# Shaping a nanobody against an Asp23/Gls24 family protein

The target is an Asp23/Gls24 family envelope stress response protein from a Chloroflexota bacterium, possibly a single domain of it. The site is mostly helical, with nonpolar side chains bordered by charged ones and a short stretch of loop. All structures and binding effects here are computed predictions, not experimental findings.

Target: MSEQLGTVTVAPDVIREIVRQTARAIPGVARMDTFQSPRVNRLLTARAATGIALDLDADLATIDLFIIAEPDAPMLSLGQTLQREIQRAVEDGLGMSVKQINVHIEDVADRFATTPE

Starting nanobody: QVQLQESGGGLVQPGGSLRLSCAASGSISGFLLLGWYRQDPGKGRELVALILSDGLTSYAGSVKGRFTISRDNAKNTVYLEMSSLKPEDTAVYYCNAKNLFGPGGRADFWGQGTQVTVSS

Predicted structure:
């Protein structure tokens, strides 16, 4: 019954992958934060695997993305760019409605570390 | 600029099968989203199936289990295998290819459509 009013026609894994690829294309994003710190350990499953948490409520998507930023990224404008581009990708590319996009910059990449592929 | 050309539509009886093809004039491996949409006269286009560059797929609930989207990057072709066809599957089917990244990378290409008619 409730599925008729809020049924999402696009598989959640597809939504997460679109968000992931969009985010990784934005200058200033070093990588998705797919490792859990002890403080976020309670938020498991798809967030741990992808760095993206989805909340699909009725016909609206709330998207939380967790990233590691490049050392010199301008944090405010990075967050705003991520919000704008991800909303556009989801709405224009998948035809879904977006309620909210929350960008969490969890850490800054170490200038001596090699980024995993 | 990529051009998309659908083929494989036609008249089929209920319960029958069709395979739609979408040939691209260039490489499809660079597109994030490839998909099939369908449209009844006087209505908007409805998403039928999507396939991402990494192979993830999504289907409309009304076709799940009956339709399969696939891609052949070597032939620059997207397919829709349609089985257990019903009269309500009657529509013009459109192929779509999208890139969603940045101003210079965003693209949204559509074919001209192929008619599928499911009727006794």
């Amino acid at each position: 019954m409730s599925e008729q009013l809020g049924t999402v026609t696009v598989a959640p894994d597809v939504i997460r992958e679109i968000v992931r690829q969009t985010a990784r294309a934005i200058p200033g994003v070093a990588r998705m934060d797919t490792f859990q710190s002890p403080r976020v350990n309670r938020l498991l499953t798809a967030r741990a695997a992808t760095g993206i948490a989805l909340d699909l409520d009725a016909d609206l998507a709330t998207i939380d993305l967790f990233i590691i930023a490049e050392p010199d990224a301008p944090m405010l404008s990075l967050g705003q760019t991520l919000q704008r581009e991800i909303q556009r990708a989801v709405e224009d590319g998948l035809g879904m409605s977006v309620k909210q996009i929350n960008v969490h910059i969890e850490d800054v990449a170490d200038r001596f570390a090699t980024t995993p592929e | 600029q990529v051009q998309l050309q659908e083929s494989g539509g036609g008249l089929v009886q209920p319960g029958g099968s069709l395979r739609l093809s979408c040939a691209a004039s260039g490489s499809i491996s660079g597109f994030l989203l490839l998909g099939w949409y369908r449209q009844d006269p006087g209505k908007g286009r409805e998403l039928v199936a999507l396939i991402l560059s990494d192979g993830l797929t999504s289907y409309a609930g009304s076709v799940k289990g009956r339709f399969t989207i696939s891609r052949d990057n070597a032939k620059n072709t997207v397919y829709l295998e349609m089985s257990s066809l019903k009269p309500e599957d009657t529509a013009v089917y459109y192929c779509n290819a999208k890139n969603l990244f940045g101003p210079g990378g965003r693209a949204d290409f559509w074919g001209q459509g192929t008619q599928v008619t499911v009727s006794s």

Numbering runs sequentially along each chain, without an antibody scheme. Replacements are always in the binder, and each mutant is built from and compared with the working design, the best one so far.

## CDR2 and its neighbours

Binder L50 grazes target V10 and L94, S53 hydrogen-bonds to target Q21, and G102 has no steady partner. Would L50->S, S53->Y and G102->N disrupt binding?

Yes, severely, in the prediction. No reliable pose emerges. Tyrosine may be too bulky for the serine's place, but any of the three could contribute.

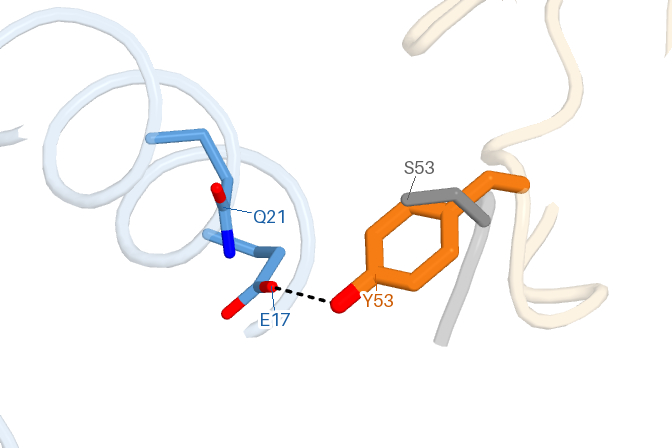
S53->Y beside target E17 and Q21, with the old side chain gray, the new one orange and target residues blue. Here and below, any dashes link polar atoms that lie close in one sampled model; a bond that most other predictions lack is treated as absent in the text.

Binder L52 rests on target V14, E17 and I18, L56 on target D13, V14 and E17, and R106 on the like-charged target R88. Is the mutant with L52->Y, L56->Y and R106->K going to bind worse?

Yes, far worse by prediction, with no dependable pose. Lysine keeps the charge, so suspicion falls on two large rings crowding the helix.

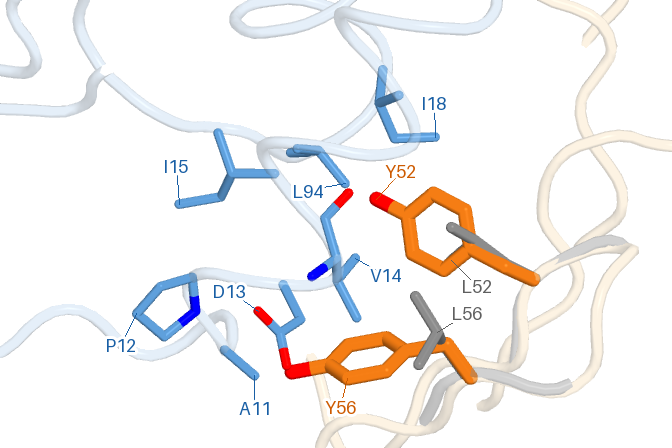
L52->Y and L56->Y, laid onto the working design's pose, near target D13, V14 and I18.

Binder L33 lies against target I18, G93 and L94. L52 covers target V14, E17 and I18, while S58 touches target V10 and hydrogen-bonds to the A11 backbone. With L33->D, L52->D and S58->D, does the mutant hold on more tightly?

Seemingly not; its predicted grip loosens greatly and its placement becomes uncertain. Burying carboxylates against nonpolar residues, close to an acidic one, is probably costly.

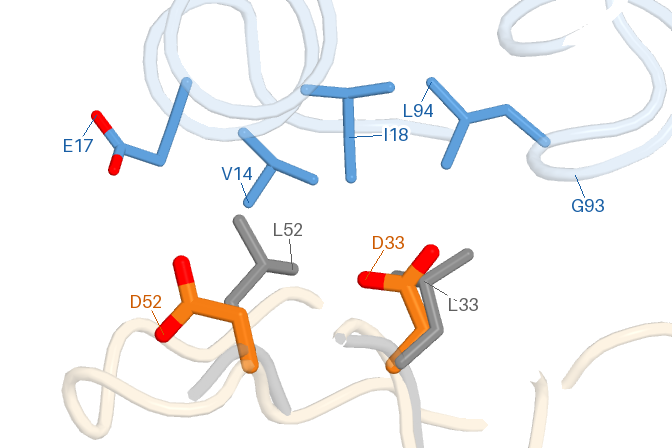
L33->D and L52->D, laid onto the working design's pose, near target V14, E17, I18 and L94.

## The CDR3 loop and the rim of the site

Binder D54 sits against the like-charged target E17, while G102 and G105 make no lasting contact. What verdict would you give D54->E, G102->P and G105->P?

Favourable; predicted binding goes up, and this becomes the working design. P102 meets target A25, which F101 leaves, and S58 adds packing on target A11. E54 still faces E17, and P105 has no steady partner. The prolines may stiffen CDR3 usefully, though no replacement is tested alone.

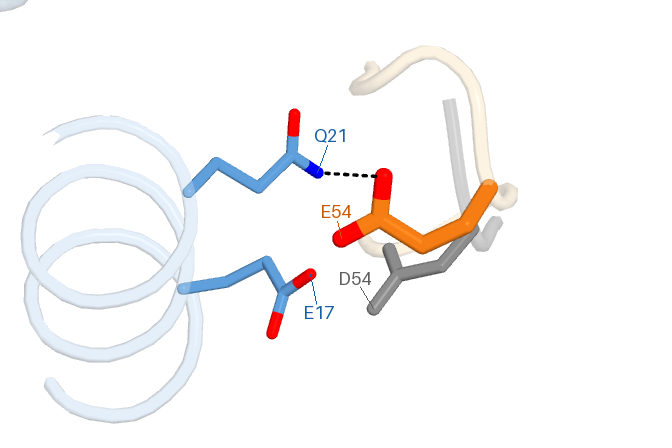
D54->E beside target E17 and Q21.

Binder L32 touches target I18, S53 now only brushes target Q21, and P102 rests on target A25. Would L32->R, S53->N and P102->D make the binder better?

Probably not; predicted binding looks unchanged, and the working design stays. R32 and N53 both hydrogen-bond to target Q21, but D102 finds no partner and L100 leaves target A89. Polar gains may offset lost packing.

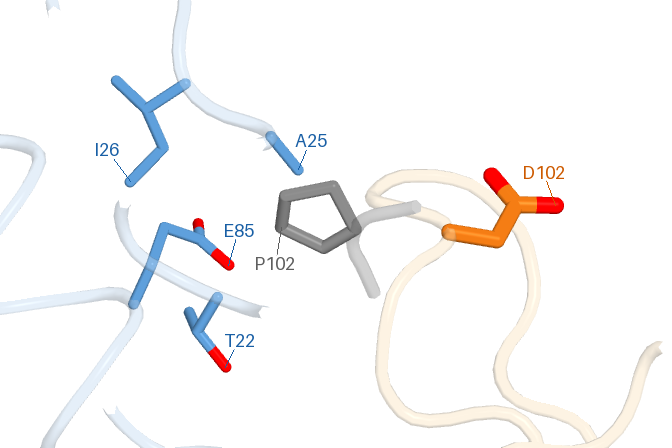
P102->D near target T22, A25, I26 and E85.

Binder E54 adjoins target E17, P102 touches target A25, and R106 lies against target R88 while forming a salt bridge with D92. Weaker or stronger: the binder with E54->V, P102->N and R106->S?

Neither, as modelled, so nothing carries forward. V54 packs on target E17, while N102 and S106 make no steady contact. Removing two repulsions perhaps compensates for the lost salt bridge and packing.

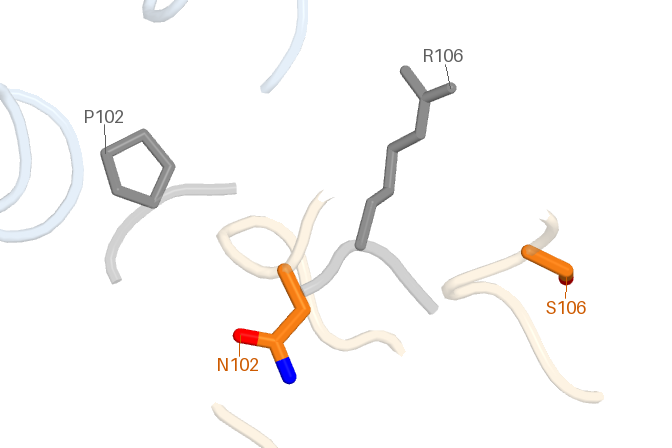
P102->N and R106->S, with the old binder laid onto the new pose and no target residue close enough to draw.

Binder L32 contacts target I18, L56 covers target D13 and E17, and Y59 skims target T9. Would L32->I, L56->T and Y59->W disrupt binding?

Yes, predicted binding is badly disrupted, leaving no trustworthy pose. Isoleucine and threonine branch near the backbone and may fit differently from leucine, but the tryptophan could equally be responsible.

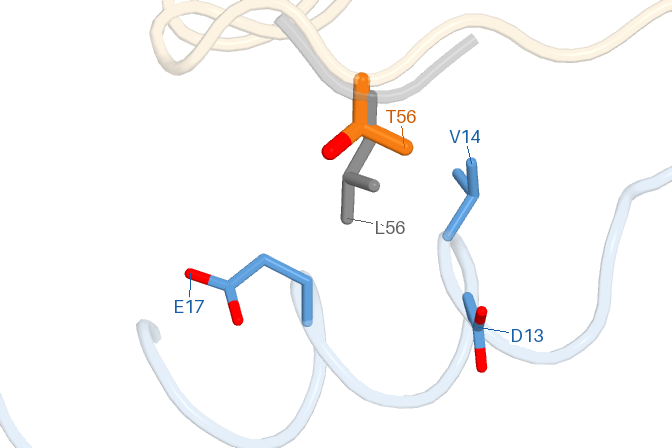
L56->T, laid onto the working design's pose, beside target D13, V14 and E17.

Binder L100 packs against target I18, A89 and G93, whereas F101 now only grazes target E85. Is the mutant with L100->I and F101->L going to bind worse?

No, it is predicted to bind better and becomes the working design. I100 keeps all three partners, and L101 settles onto target Q21 and T22. Leucine plausibly fits this helix surface more easily than a rigid ring, although the two replacements are not separated.

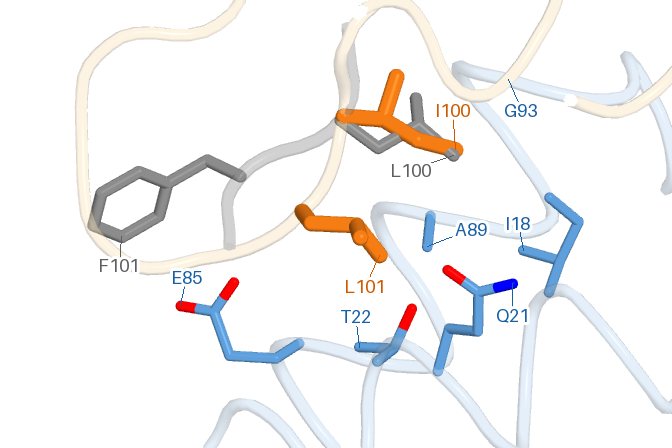
L100->I and F101->L among target I18, Q21, T22, A89 and G93.

Binder L32 now touches target I18 and Q21, and P102 touches target T22, A25 and E85. With L32->R and P102->S, does the mutant hold on more tightly?

Seemingly not; its predicted grip loosens. R32 keeps only target Q21, and S102 keeps only target E85, adding a hydrogen bond to it. Similar replacements were tolerated earlier, when L32 and P102 had less packing to lose.

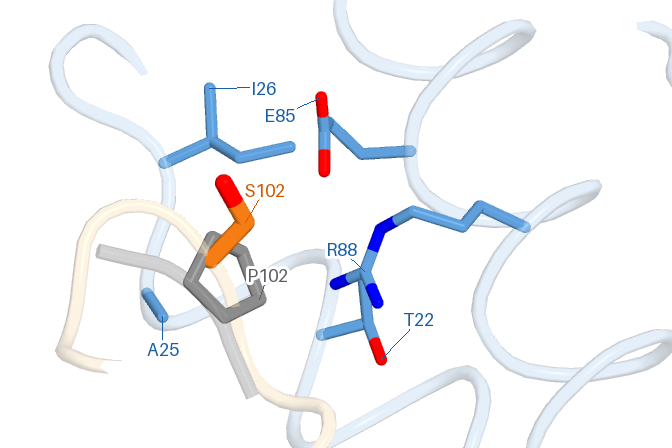
P102->S near target T22, A25, E85 and R88.

Binder L33 sits on target G93 and L94, and P102 on target T22, A25 and E85. What verdict would you give L33->H and P102->R?

Very unfavourable; predicted binding falls steeply, with no convincing pose. Histidine may be too polar for the L94 patch, and arginine too long for the proline's niche, despite the nearby acid.

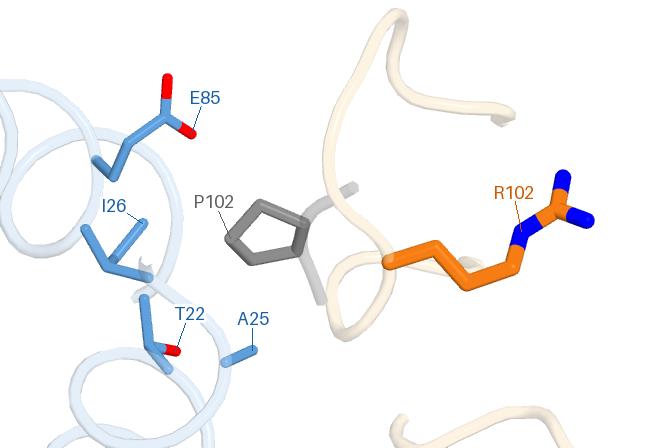
P102->R near target T22, A25, I26 and E85.

## Side chains along the target's helices

Binder L32 meets target I18 and Q21, and L56 meets target D13 and E17. Would L32->V and L56->M make the binder better?

Probably not; it looks unchanged in the prediction and is set aside. V32 scarcely reaches its partners, while M56 adds target V14 and L33 regains target I18. These small shifts may cancel.

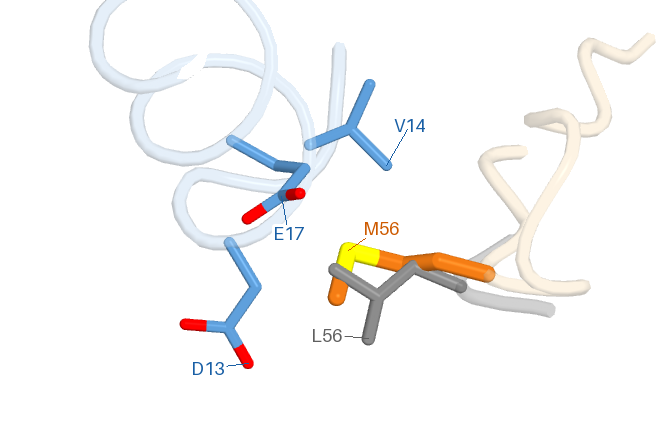
L56->M beside target D13, V14 and E17.

Binder L33 covers target G93 and L94, and L56 lies along target D13 and E17. Weaker or stronger: the binder with L33->D and L56->D?

Much weaker, by prediction, and no pose is credible. D56 would face two acids and D33 a nonpolar patch, so either could be harmful.

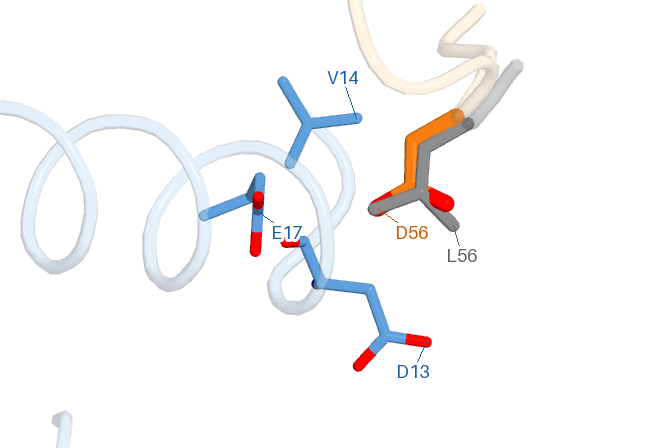
L56->D, laid onto the working design's pose, beside target D13, V14 and E17.

Binder L56 contacts target D13 and E17, while A107 and D108 have no regular partners. Would L56->F, A107->P and D108->A disrupt binding?

No, predicted binding looks undisturbed, and the working design stays. F56 keeps both partners, and the other two still have none. Binder K98 gains a hydrogen bond to the target G93 backbone, while I100 leaves G93 and L32 leaves target I18. Position 56 evidently accepts a ring, which points toward position 52 in the earlier double-tyrosine mutant.

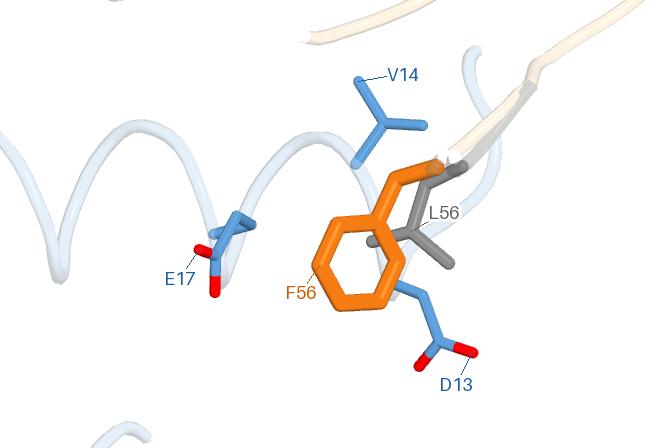
L56->F beside target D13, V14 and E17.

Binder S53 brushes target Q21, and P102 touches target T22, A25 and E85. S58 nestles against target V10, A11 and V14, hydrogen-bonding to the A11 backbone. Is the mutant with S53->G, S58->L and P102->I going to bind worse?

Yes, it is predicted to be far worse, and cannot be placed reliably. Leucine is larger than serine and has no hydroxyl to offer the target's backbone, one plausible cause among the three changes.

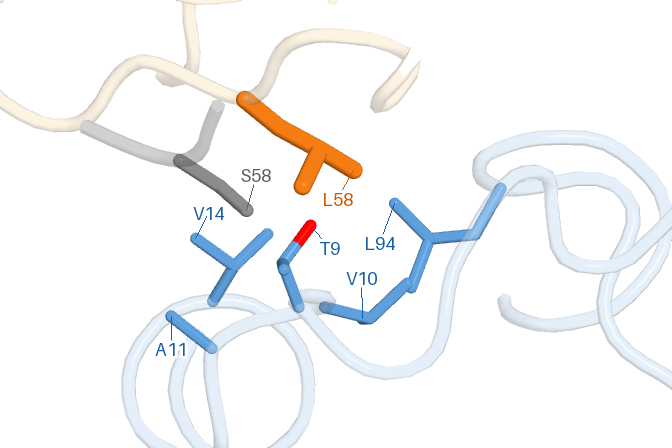
S58->L near target T9, V10, A11 and V14.

Binder L52 rests on target V14, E17 and I18, and K98 on target G93. R106 touches target R88 and forms a salt bridge with D92. With L52->W, K98->S and R106->K, does the mutant hold on more tightly?

Seemingly not; the modelled grip loosens drastically and the pose is unresolved. Tryptophan may overfill the space at 52, though the other replacements could matter, and both mutants with K106 fare poorly.

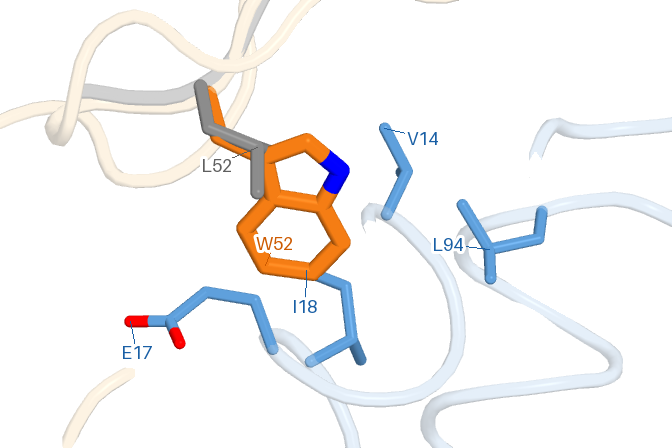
L52->W, laid onto the working design's pose, near target V14, E17, I18 and L94.

## The target's loop and the CDR3 contact surface

Binder S58 hydrogen-bonds to the target A11 backbone and packs on V10, A11 and V14. L101 touches target Q21 and T22, and P102 target T22, A25 and E85. What verdict would you give S58->V, L101->V and P102->V?

Strongly unfavourable; predicted binding drops sharply. V58 keeps only target V14, V101 just grazes target A25, and V102 shifts to target I26 and E85. I100 also leaves target I18 and G93. Small gains by L33 and L56 apparently cannot repair losses at both ends of the interface.

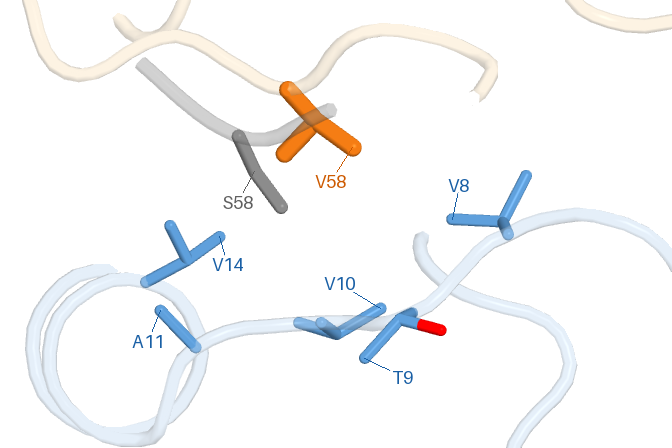
S58->V near target T9, V10, A11 and V14.

Binder Y59 skims target V8 and T9, I100 packs on target I18, A89 and G93, and L101 on target Q21 and T22. Would Y59->S, I100->T and L101->Y make the binder better?

Probably not; it looks far worse in the model. S59 still skims target T9, but T100 has no steady contact and Y101 only brushes target Q21. Losing CDR3's nonpolar packing is the likeliest reason.

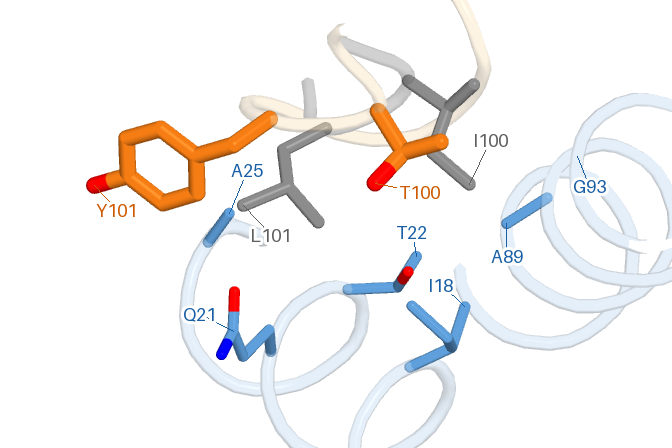
I100->T and L101->Y near target I18, Q21, T22 and A89.

Binder E54 hydrogen-bonds to target Q21 beside the like-charged E17, and I100 covers target I18, A89 and G93. R106 pairs with target D92 but adjoins R88. Weaker or stronger: the binder with E54->N, I100->P and R106->V?

Stronger, by prediction, making this the working design. N54 hydrogen-bonds to target E17, P100 keeps target I18 and A89, and V106 packs on target D92. The binder's G104 backbone gains a hydrogen bond to target R88, and L33 regains target I18, though S58 leaves target V14. Removing both charges was neutral before, so the new bonds or a stiffer loop may supply the advantage.

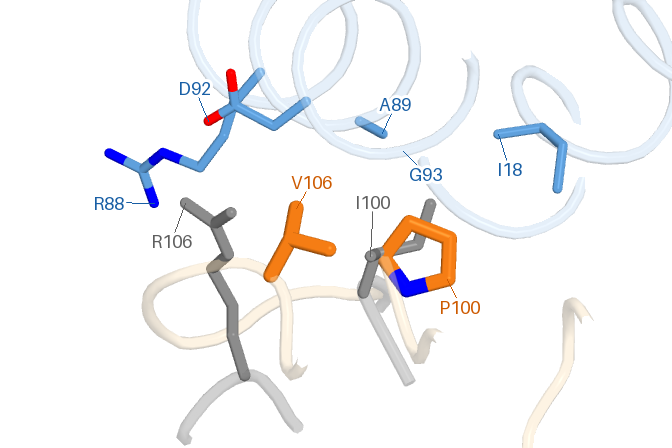
I100->P and R106->V among target I18, R88, A89 and D92.

Binder L32 touches target I18 and Q21. S58 packs on target V10 and A11 and hydrogen-bonds to the T9 and A11 backbone, while G104 bonds to target R88. Would L32->F, S58->M and G104->E disrupt binding?

Yes, heavily, in the prediction. F32 adds target E17 and M58 reaches target V14 and L94, but the hydrogen bonds from 58 and 104 vanish. L33, P100 and V106 also lose contacts. Extra bulk probably displaces a close fit, and glutamate may not suit the glycine's backbone shape.

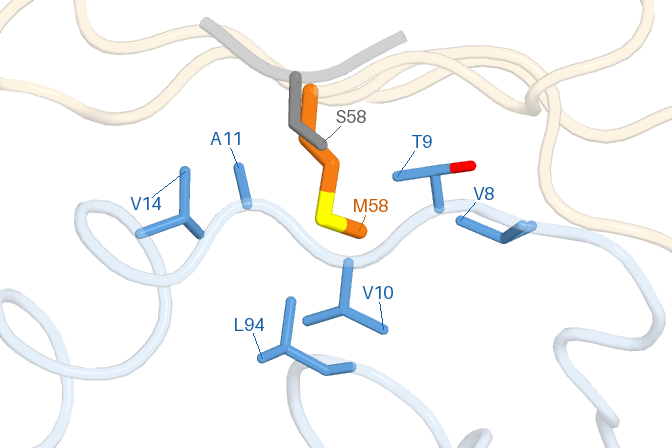
S58->M near target T9, V10, A11, V14 and L94.

## The whole interface

The best design overall carries D54->N, L100->P, F101->L, G102->P, G105->P and R106->V relative to the start. It is predicted to bind far better, with a confidently modelled interface.

Final nanobody: QVQLQESGGGLVQPGGSLRLSCAASGSISGFLLLGWYRQDPGKGRELVALILSNGLTSYAGSVKGRFTISRDNAKNTVYLEMSSLKPEDTAVYYCNAKNPLPPGPVADFWGQGTQVTVSS

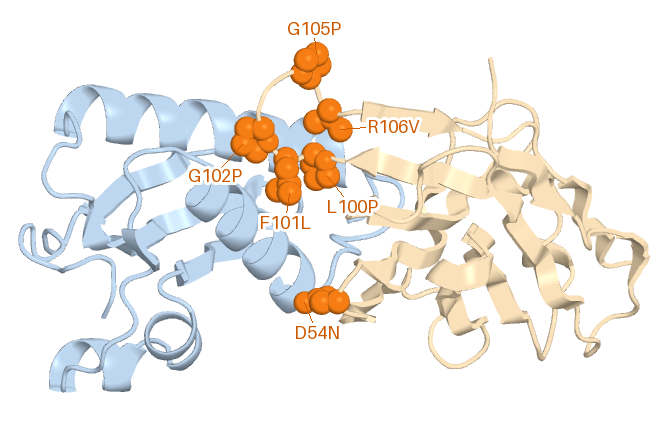
The final complex, with the target pale blue, the binder pale orange and side chains that differ from the start as orange spheres.

Because replacements come in groups, preferences at single positions remain inferences. The predictions favor a nonpolar core, with binder L32 and L33 on target I18, L33 also on target G93 and L94, and L52 on target V14 and E17. Position 56 suits leucine, methionine or phenylalanine. In CDR3, they favor compact nonpolar residues: P100 on target I18 and A89, L101 on target Q21 and T22, and P102 on target T22, A25 and E85.

Around that core, they favor small hydrogen-bonding residues, with S58 at the target's loop backbone, N54 at target E17 and G104 at target R88. Uncharged V106 rests on target D92, and K98 on target G93. The changes to avoid are polar or charged groups at 33, acids at 52 or 56, large rings at 52, threonine at 100 and larger side chains in place of S58, all of which appear only in mutants predicted to bind far worse.